# Designing a nanobody against an EthD domain protein

The target is the EthD domain-containing protein of *Plicaturopsis crispa* FD-325 SS-3.

Target sequence: MSVRTDRVRVVGLVKRKEGISKEEFNRYWVEHGKLFAGLAVVKRNLLKYEQCFVHSDTVRAFGLPAVDYDGIGIVEAESFAKIAEIISDEEFTRIIPQDEEKFLDRAATRPFPLNIATVLDKNVQ

Starting nanobody, numbered sequentially along the chain: QVQLVESGGGLVQAGGSLRLSCVVSGSSVIPIRMGWYRQAPGKQRELVAAIKADGKTKYVDSVKGRFTISKDNAKKTVYLQMNSLKPEDTADYFCNLEAYLGEDRNVWGQGTQVTVSS

All structures and outcomes here are computed predictions, and none has been confirmed by experiment.

## Contacts across the three binding loops

The first variant puts valine in place of Pro31 in the binder's CDR1 and histidine in place of Lys52 in CDR2. Pro31 grazes target Ile87, while Lys52 rests against target Ser88 and hydrogen-bonds to its backbone. The prediction is reduced binding, so the starting design remains the current lead. No reliable pose emerges, although histidine may be too short to replace lysine's bond.

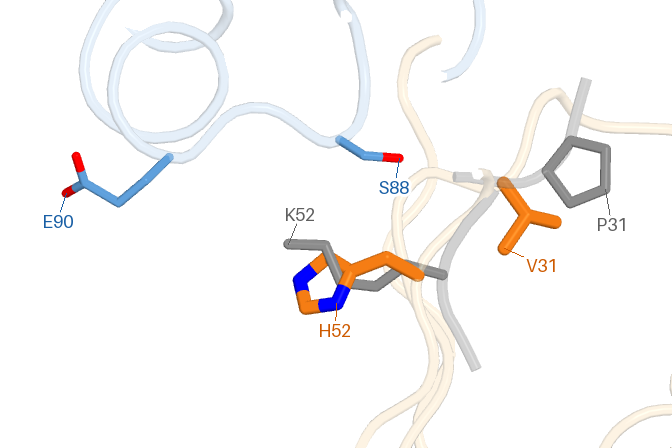
Binder His52 and Val31 near target Ser88 and Glu90, with old side chains gray, new ones orange and target residues blue. Dashes in these pictures mark polar contacts in a single prediction; some don't hold up in repeat predictions, and the text doesn't count them.

Next come threonine in place of Ala53 in CDR2 and, in CDR3, asparagine in place of Tyr100 and alanine in place of Glu103. Ala53 contacts target Ala84, Ile87 and Ser88, and Glu103 brushes target Ala107. Tyr100 lies against target Phe92 and Pro97, hydrogen-bonding to target Glu100 and, through its backbone, target Arg106. According to the prediction, these mutations make the binder much worse at holding the target. Its placement is uncertain, but small, polar asparagine may cover the hydrophobic surface poorly.

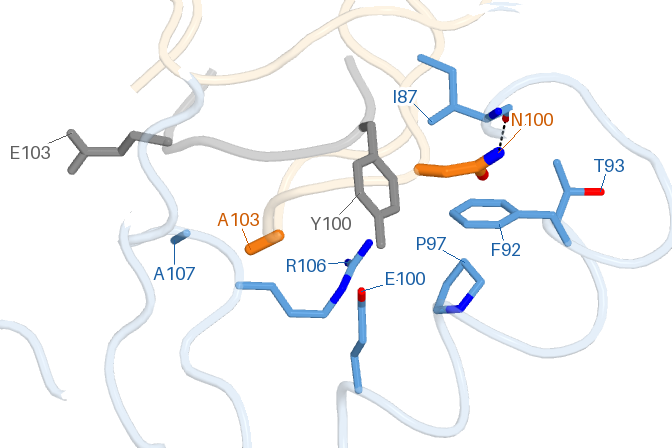
Binder mutations to Asn100 and Ala103, with target Phe92, Pro97, Glu100 and Ala107.

Another variant has glutamine in place of Leu101, serine in place of Gly102 and alanine in place of Glu103. Leu101 leans on target Arg106, with which Gly102 shares a backbone-to-backbone hydrogen bond. If the binder takes on these mutations, its engagement is expected to be impaired. The new contacts are unresolved; one possibility is that the backbone bond needs glycine's conformational freedom.

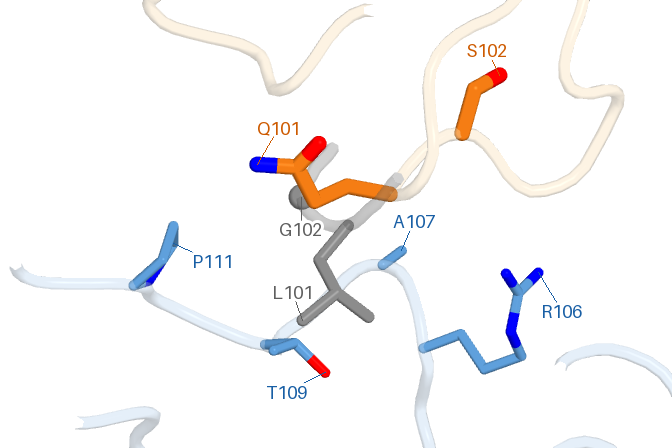
Binder mutations to Gln101 and Ser102, with target Arg106, Ala107 and Thr109.

Methionine in place of Ile30, alanine in place of Asp54 and valine in place of Leu101 alter all three loops. The original residues meet target Pro111, the helical pair Glu85 and Ser88, and Arg106, respectively. Predicted binding falls. Without a dependable pose, the loss cannot be traced to any one loop.

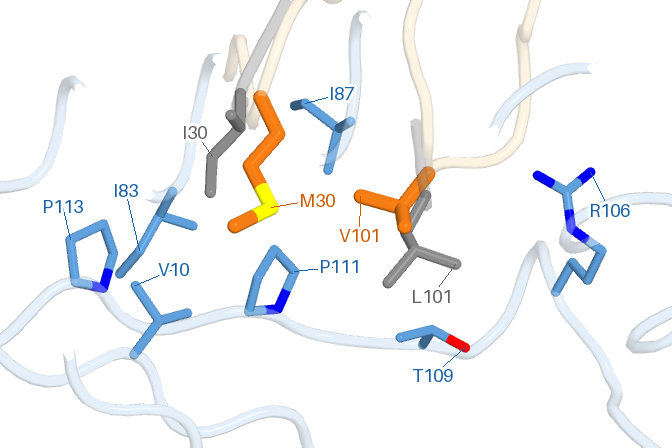
Binder mutations to Met30 and Val101, with target Ile87, Arg106 and Pro111.

The binder next receives serine in place of Pro31, glutamine in place of Ala53 and phenylalanine in place of Leu101. The proline and alanine border target Ile87, and the leucine touches target Arg106. The model makes this variant worse at holding the target. It offers no trustworthy geometry, though glutamine could crowd the helix that alanine approaches closely.

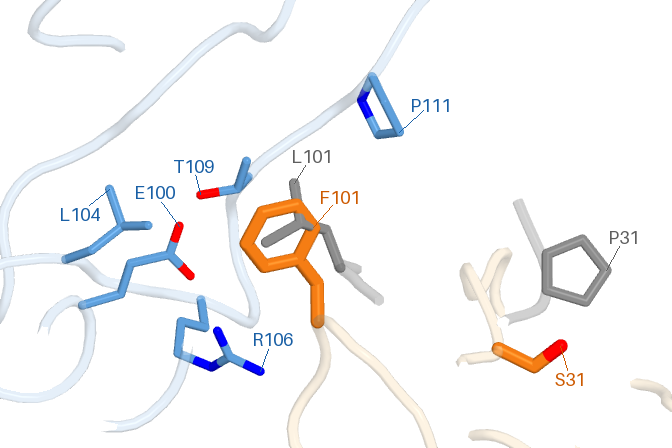
Binder mutations to Phe101 and Ser31, with target Glu100, Arg106 and Pro111.

## CDR3 and its neighbors

Still on the starting design, a variant combines aspartate in place of Gly55, leucine in place of Tyr100 and tyrosine in place of Leu101. Gly55, in CDR2, has no lasting contact. Tyr100 spans target Phe92, Pro97 and Glu100, while Leu101 meets only target Arg106. With these mutations, engagement is predicted to be greatly enhanced, and the variant becomes the current lead.

Binder Leu100 now sits against target Ile87 and Phe92, keeping the backbone bond to target Arg106. Binder Tyr101 takes over the hydrogen bond to target Glu100 and lies against that residue, Arg106 and Thr109. The two plausibly divide the work, with leucine covering a hydrophobic patch and tyrosine serving a more polar one. Binder Asp55 makes no steady contact, but no mutation's share of the gain is isolated.

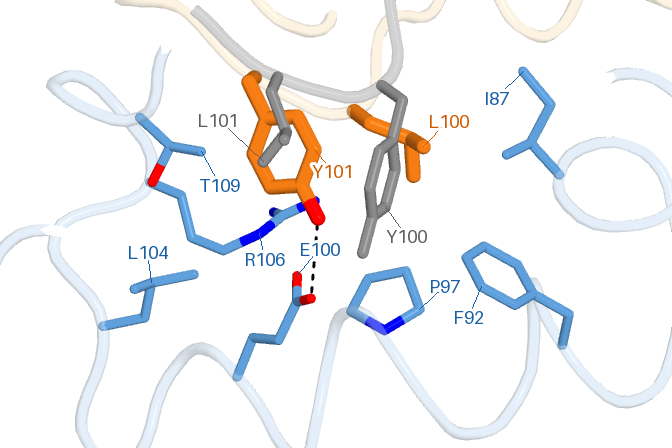
Binder mutations to Leu100 and Tyr101, with target Ile87, Phe92, Glu100, Arg106 and Thr109.

This lead is then given leucine in place of Ile32, serine in place of Asp54 and phenylalanine in place of Tyr101. Ile32, in CDR1, touches target Ile87, Asp54 meets target Glu85 and Ser88, and Tyr101 bonds to target Glu100. The prediction is sharply reduced binding. No clear pose results. Phenylalanine lacks tyrosine's hydrogen-bonding hydroxyl, but the other mutations may also contribute.

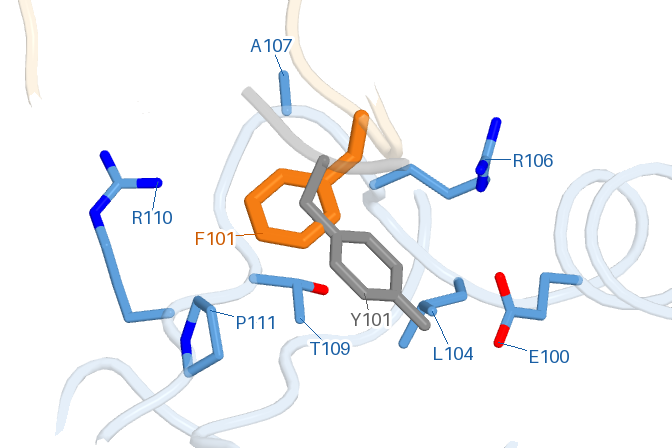
The binder mutation to Phe101, laid onto the earlier design's pose near target Glu100, Arg106 and Thr109.

Methionine in place of Tyr101 and leucine in place of Gly102 change adjacent residues that hydrogen-bond to target Glu100 and Arg106, respectively. According to the prediction, the binder becomes far worse at holding the target. Its contacts cannot be assigned, but methionine cannot reproduce the hydroxyl's bond, and leucine may distort the loop.

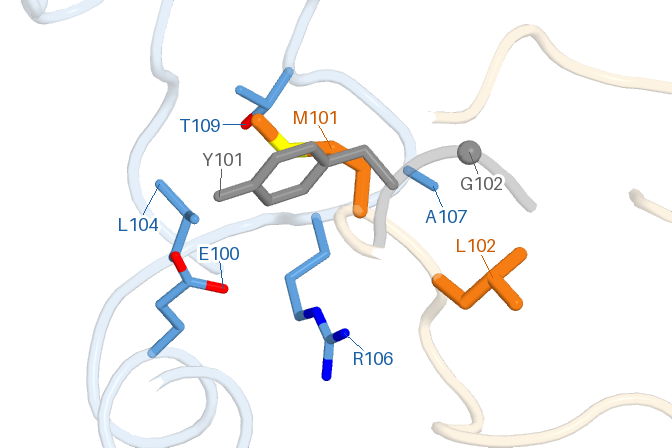
Binder mutations to Met101 and Leu102, with target Glu100, Arg106 and Ala107.

The following variant carries serine in place of Lys52, valine in place of Tyr101 and leucine in place of Arg105. The lysine and tyrosine bond to target Ser88 and Glu100, respectively. In the current lead, Arg105 of CDR3 forms a salt bridge with target Glu101 and lies against the like-charged target Arg106. If the binder adopts all three, its engagement is expected to be severely impaired. The pose is unresolved, though losing several polar contacts together is a plausible cause.

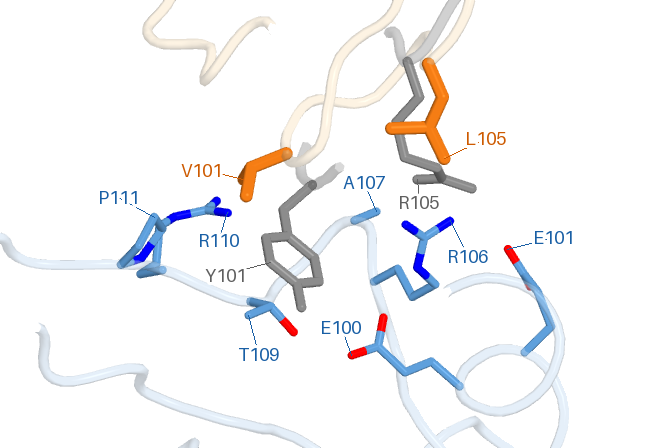
Binder mutations to Val101 and Leu105, laid onto the earlier design's pose near target Glu100, Glu101 and Arg106.

Methionine in place of Leu100 is paired with tyrosine in place of Arg105. The leucine covers target Ile87 and Phe92, and the arginine contacts target Glu101 and Arg106. Predicted binding drops steeply. Binder Met100 keeps leucine's partners, while Tyr105 exchanges the salt bridge to target Glu101 for a hydrogen bond and loses contact with target Arg106. This suggests that the arginine is useful despite the nearby positive charge, although methionine's flexibility could also carry a cost.

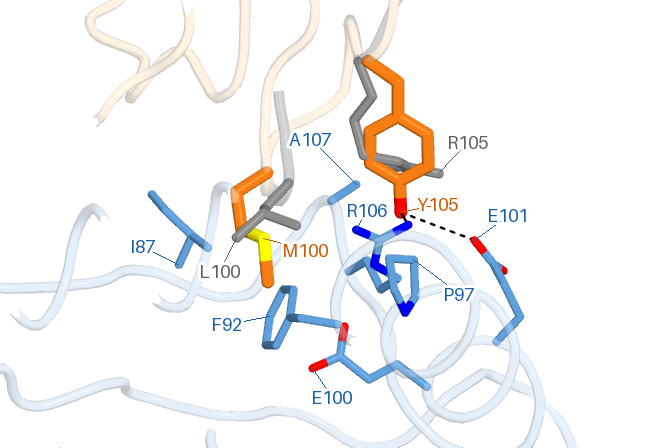
Binder mutations to Met100 and Tyr105, with target Ile87, Phe92, Glu101 and Arg106.

## CDR1 and CDR3 around target Pro111

Valine in place of Ile30 comes with aspartate in place of Tyr101. In the current lead, Ile30 only skims target Pro111, whereas Tyr101 lies among target Glu100, Arg106 and Thr109. The modelled binder is much worse at holding the target. No convincing pose is found, but aspartate removes the ring and may repel target Glu100.

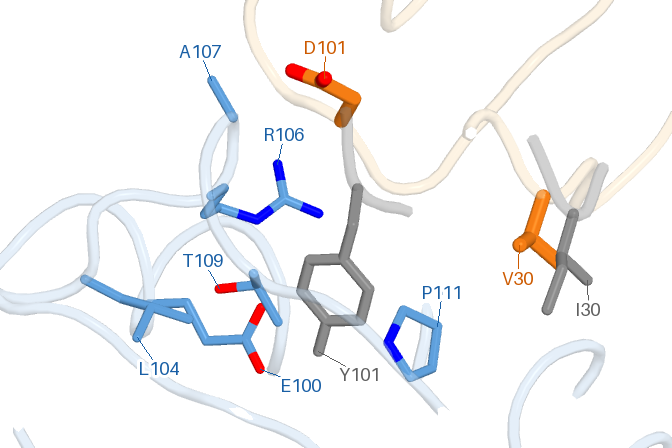
Binder mutations to Asp101 and Val30, laid onto the earlier design's pose near target Glu100, Arg106 and Pro111.

The same contacts are at stake with alanine in place of Ile30 and tryptophan in place of Tyr101. With this pair, engagement is predicted to be strongly impaired. The geometry is again uncertain. Tryptophan may be too bulky for tyrosine's site, and alanine may be too short to reach the target.

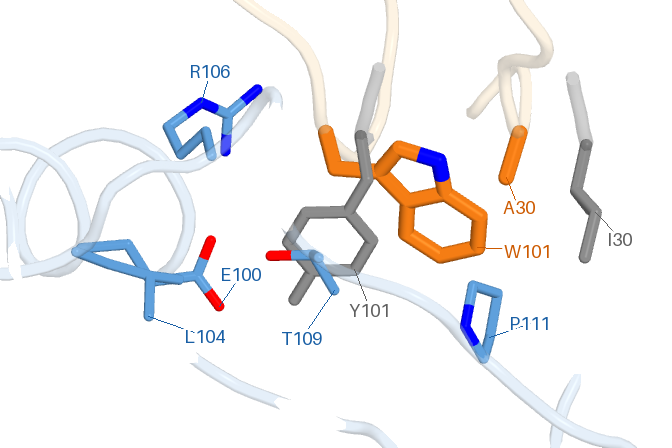
Binder mutations to Trp101 and Ala30, with target Glu100, Thr109 and Pro111.

A further variant has tryptophan in place of Ala53, proline in place of Leu100 and isoleucine in place of Arg105. Ala53 and Leu100 both touch target Ile87, their backbones bonding to target Ser88 and Arg106, respectively, while Arg105 pairs with target Glu101. The computed result is a large loss of binding. No pose is firm enough to show why, but tryptophan could clash with the helix, proline lacks a backbone amide hydrogen, and isoleucine cannot form a salt bridge.

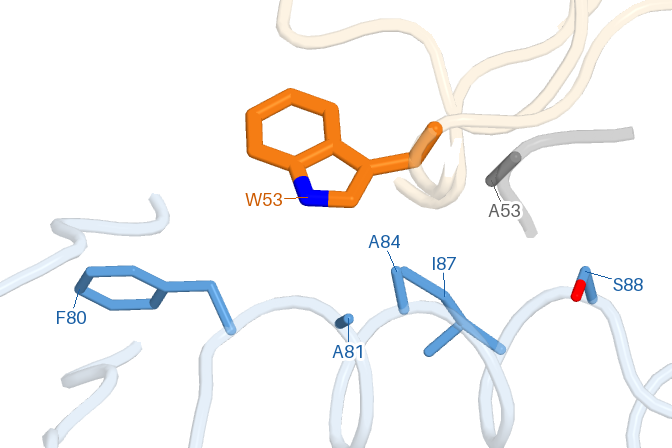
The binder mutation to Trp53, with target Ala84, Ile87 and Ser88.

Methionine in place of Ile30 and phenylalanine in place of Tyr101 revisit the light contact with target Pro111 and the bond to target Glu100. According to the prediction, they make the binder worse at holding the target. Binder Met30 reaches target Ile87, and binder Ala99 gains a backbone bond to target Arg106. Binder Phe101, however, rests on target Thr109 and Pro111, giving up target Glu100 and Arg106. Tyrosine's hydroxyl may therefore help position its ring, though methionine's effect cannot be separated.

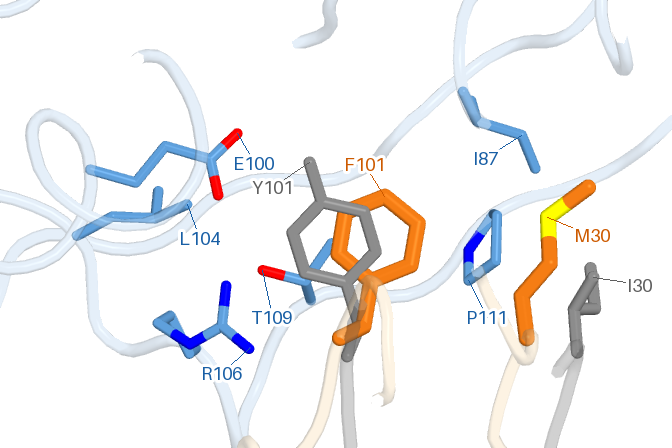
Binder mutations to Phe101 and Met30, with target Ile87, Glu100, Thr109 and Pro111.

Leucine in place of Ile30 and proline in place of Glu103 alter residues that merely brush target Pro111 and Ala107, respectively. If the binder takes on both, its engagement is expected to be enhanced, and this variant becomes the current lead.

Binder Leu30 contacts both target Ile87 and Pro111, while Pro103 only grazes target Ala107 and Arg110. Elsewhere, binder Val29 settles against target Pro111, and binder Lys52 gains a salt bridge with target Glu90. Fuller hydrophobic packing may explain the gain, but proline could also help by stiffening CDR3.

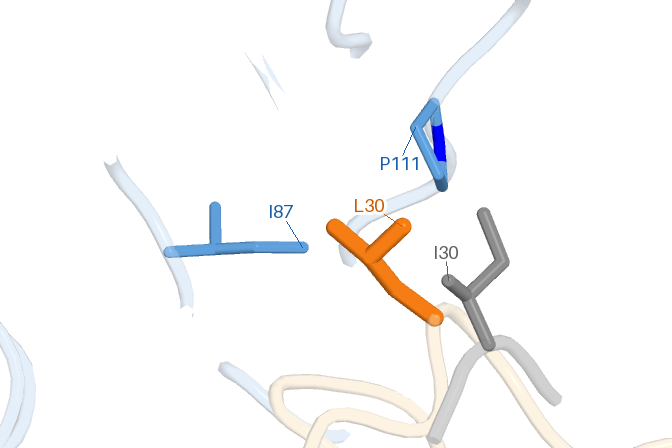
The binder mutation to Leu30, with target Ile87 and Pro111.

## CDR2 along the target helix

On this lead, a variant puts threonine in place of Lys52 and asparagine in place of Asp54. Both original residues hydrogen-bond to target Ser88, with the lysine also reaching target Glu90 and the aspartate touching target Glu85. The prediction is reduced binding, so neither mutation is kept. Binder Thr52 has no stable contact, Asn54 touches target Ser88 without the backbone bond, and the intervening Ala53 loses target Ile87 and Ser88. These positions appear to seat the loop together.

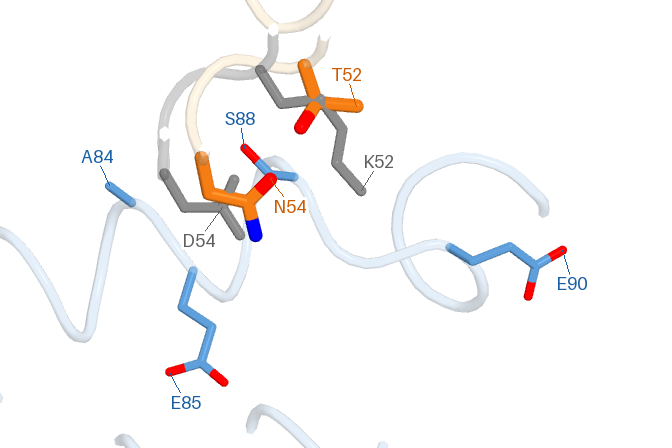
Binder mutations to Asn54 and Thr52, with target Glu85, Ser88 and Glu90.

## The interface as a whole

The best design carries Leu30, Asp55, Leu100, Tyr101 and Pro103 as its changes from the start. Its predicted binding is far better than the starting design's, and its interface is modelled with moderate confidence.

Final sequence: QVQLVESGGGLVQAGGSLRLSCVVSGSSVLPIRMGWYRQAPGKQRELVAAIKADDKTKYVDSVKGRFTISKDNAKKTVYLQMNSLKPEDTADYFCNLEALYGPDRNVWGQGTQVTVSS

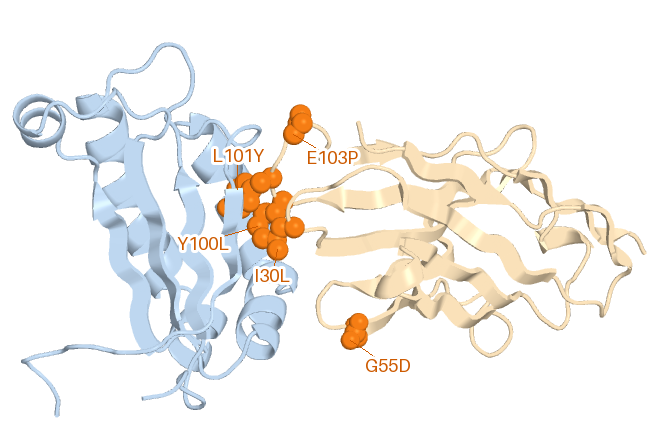
The final complex, with the target pale blue, the binder pale orange and side chains that differ from the start as orange spheres.

The predictions favor aliphatic side chains on the target's hydrophobic surface at Ile87, Phe92 and Pro111, supplied by binder Val29, Leu30, Ile32 and Leu100. Alongside Leu100, they favor tyrosine at binder position 101, which offers a ring to target Arg106 and Thr109 and a hydrogen bond to target Glu100. Backbone bonds from binder Leu100 and Gly102 secure CDR3 to target Arg106. In CDR2, the favored arrangement is a long, positive Lys52 reaching target Glu90, followed by a small Ala53 and by Asp54, whose backbones bond to target Ser88.

The predictions disfavor variants that shorten binder Lys52, enlarge Ala53 or Gly102, or replace Tyr101, even with another aromatic residue. Variants replacing binder Arg105 also fare poorly, although its salt bridge is absent from the final model. Because every variant combines mutations, each of these single-position preferences remains an inference.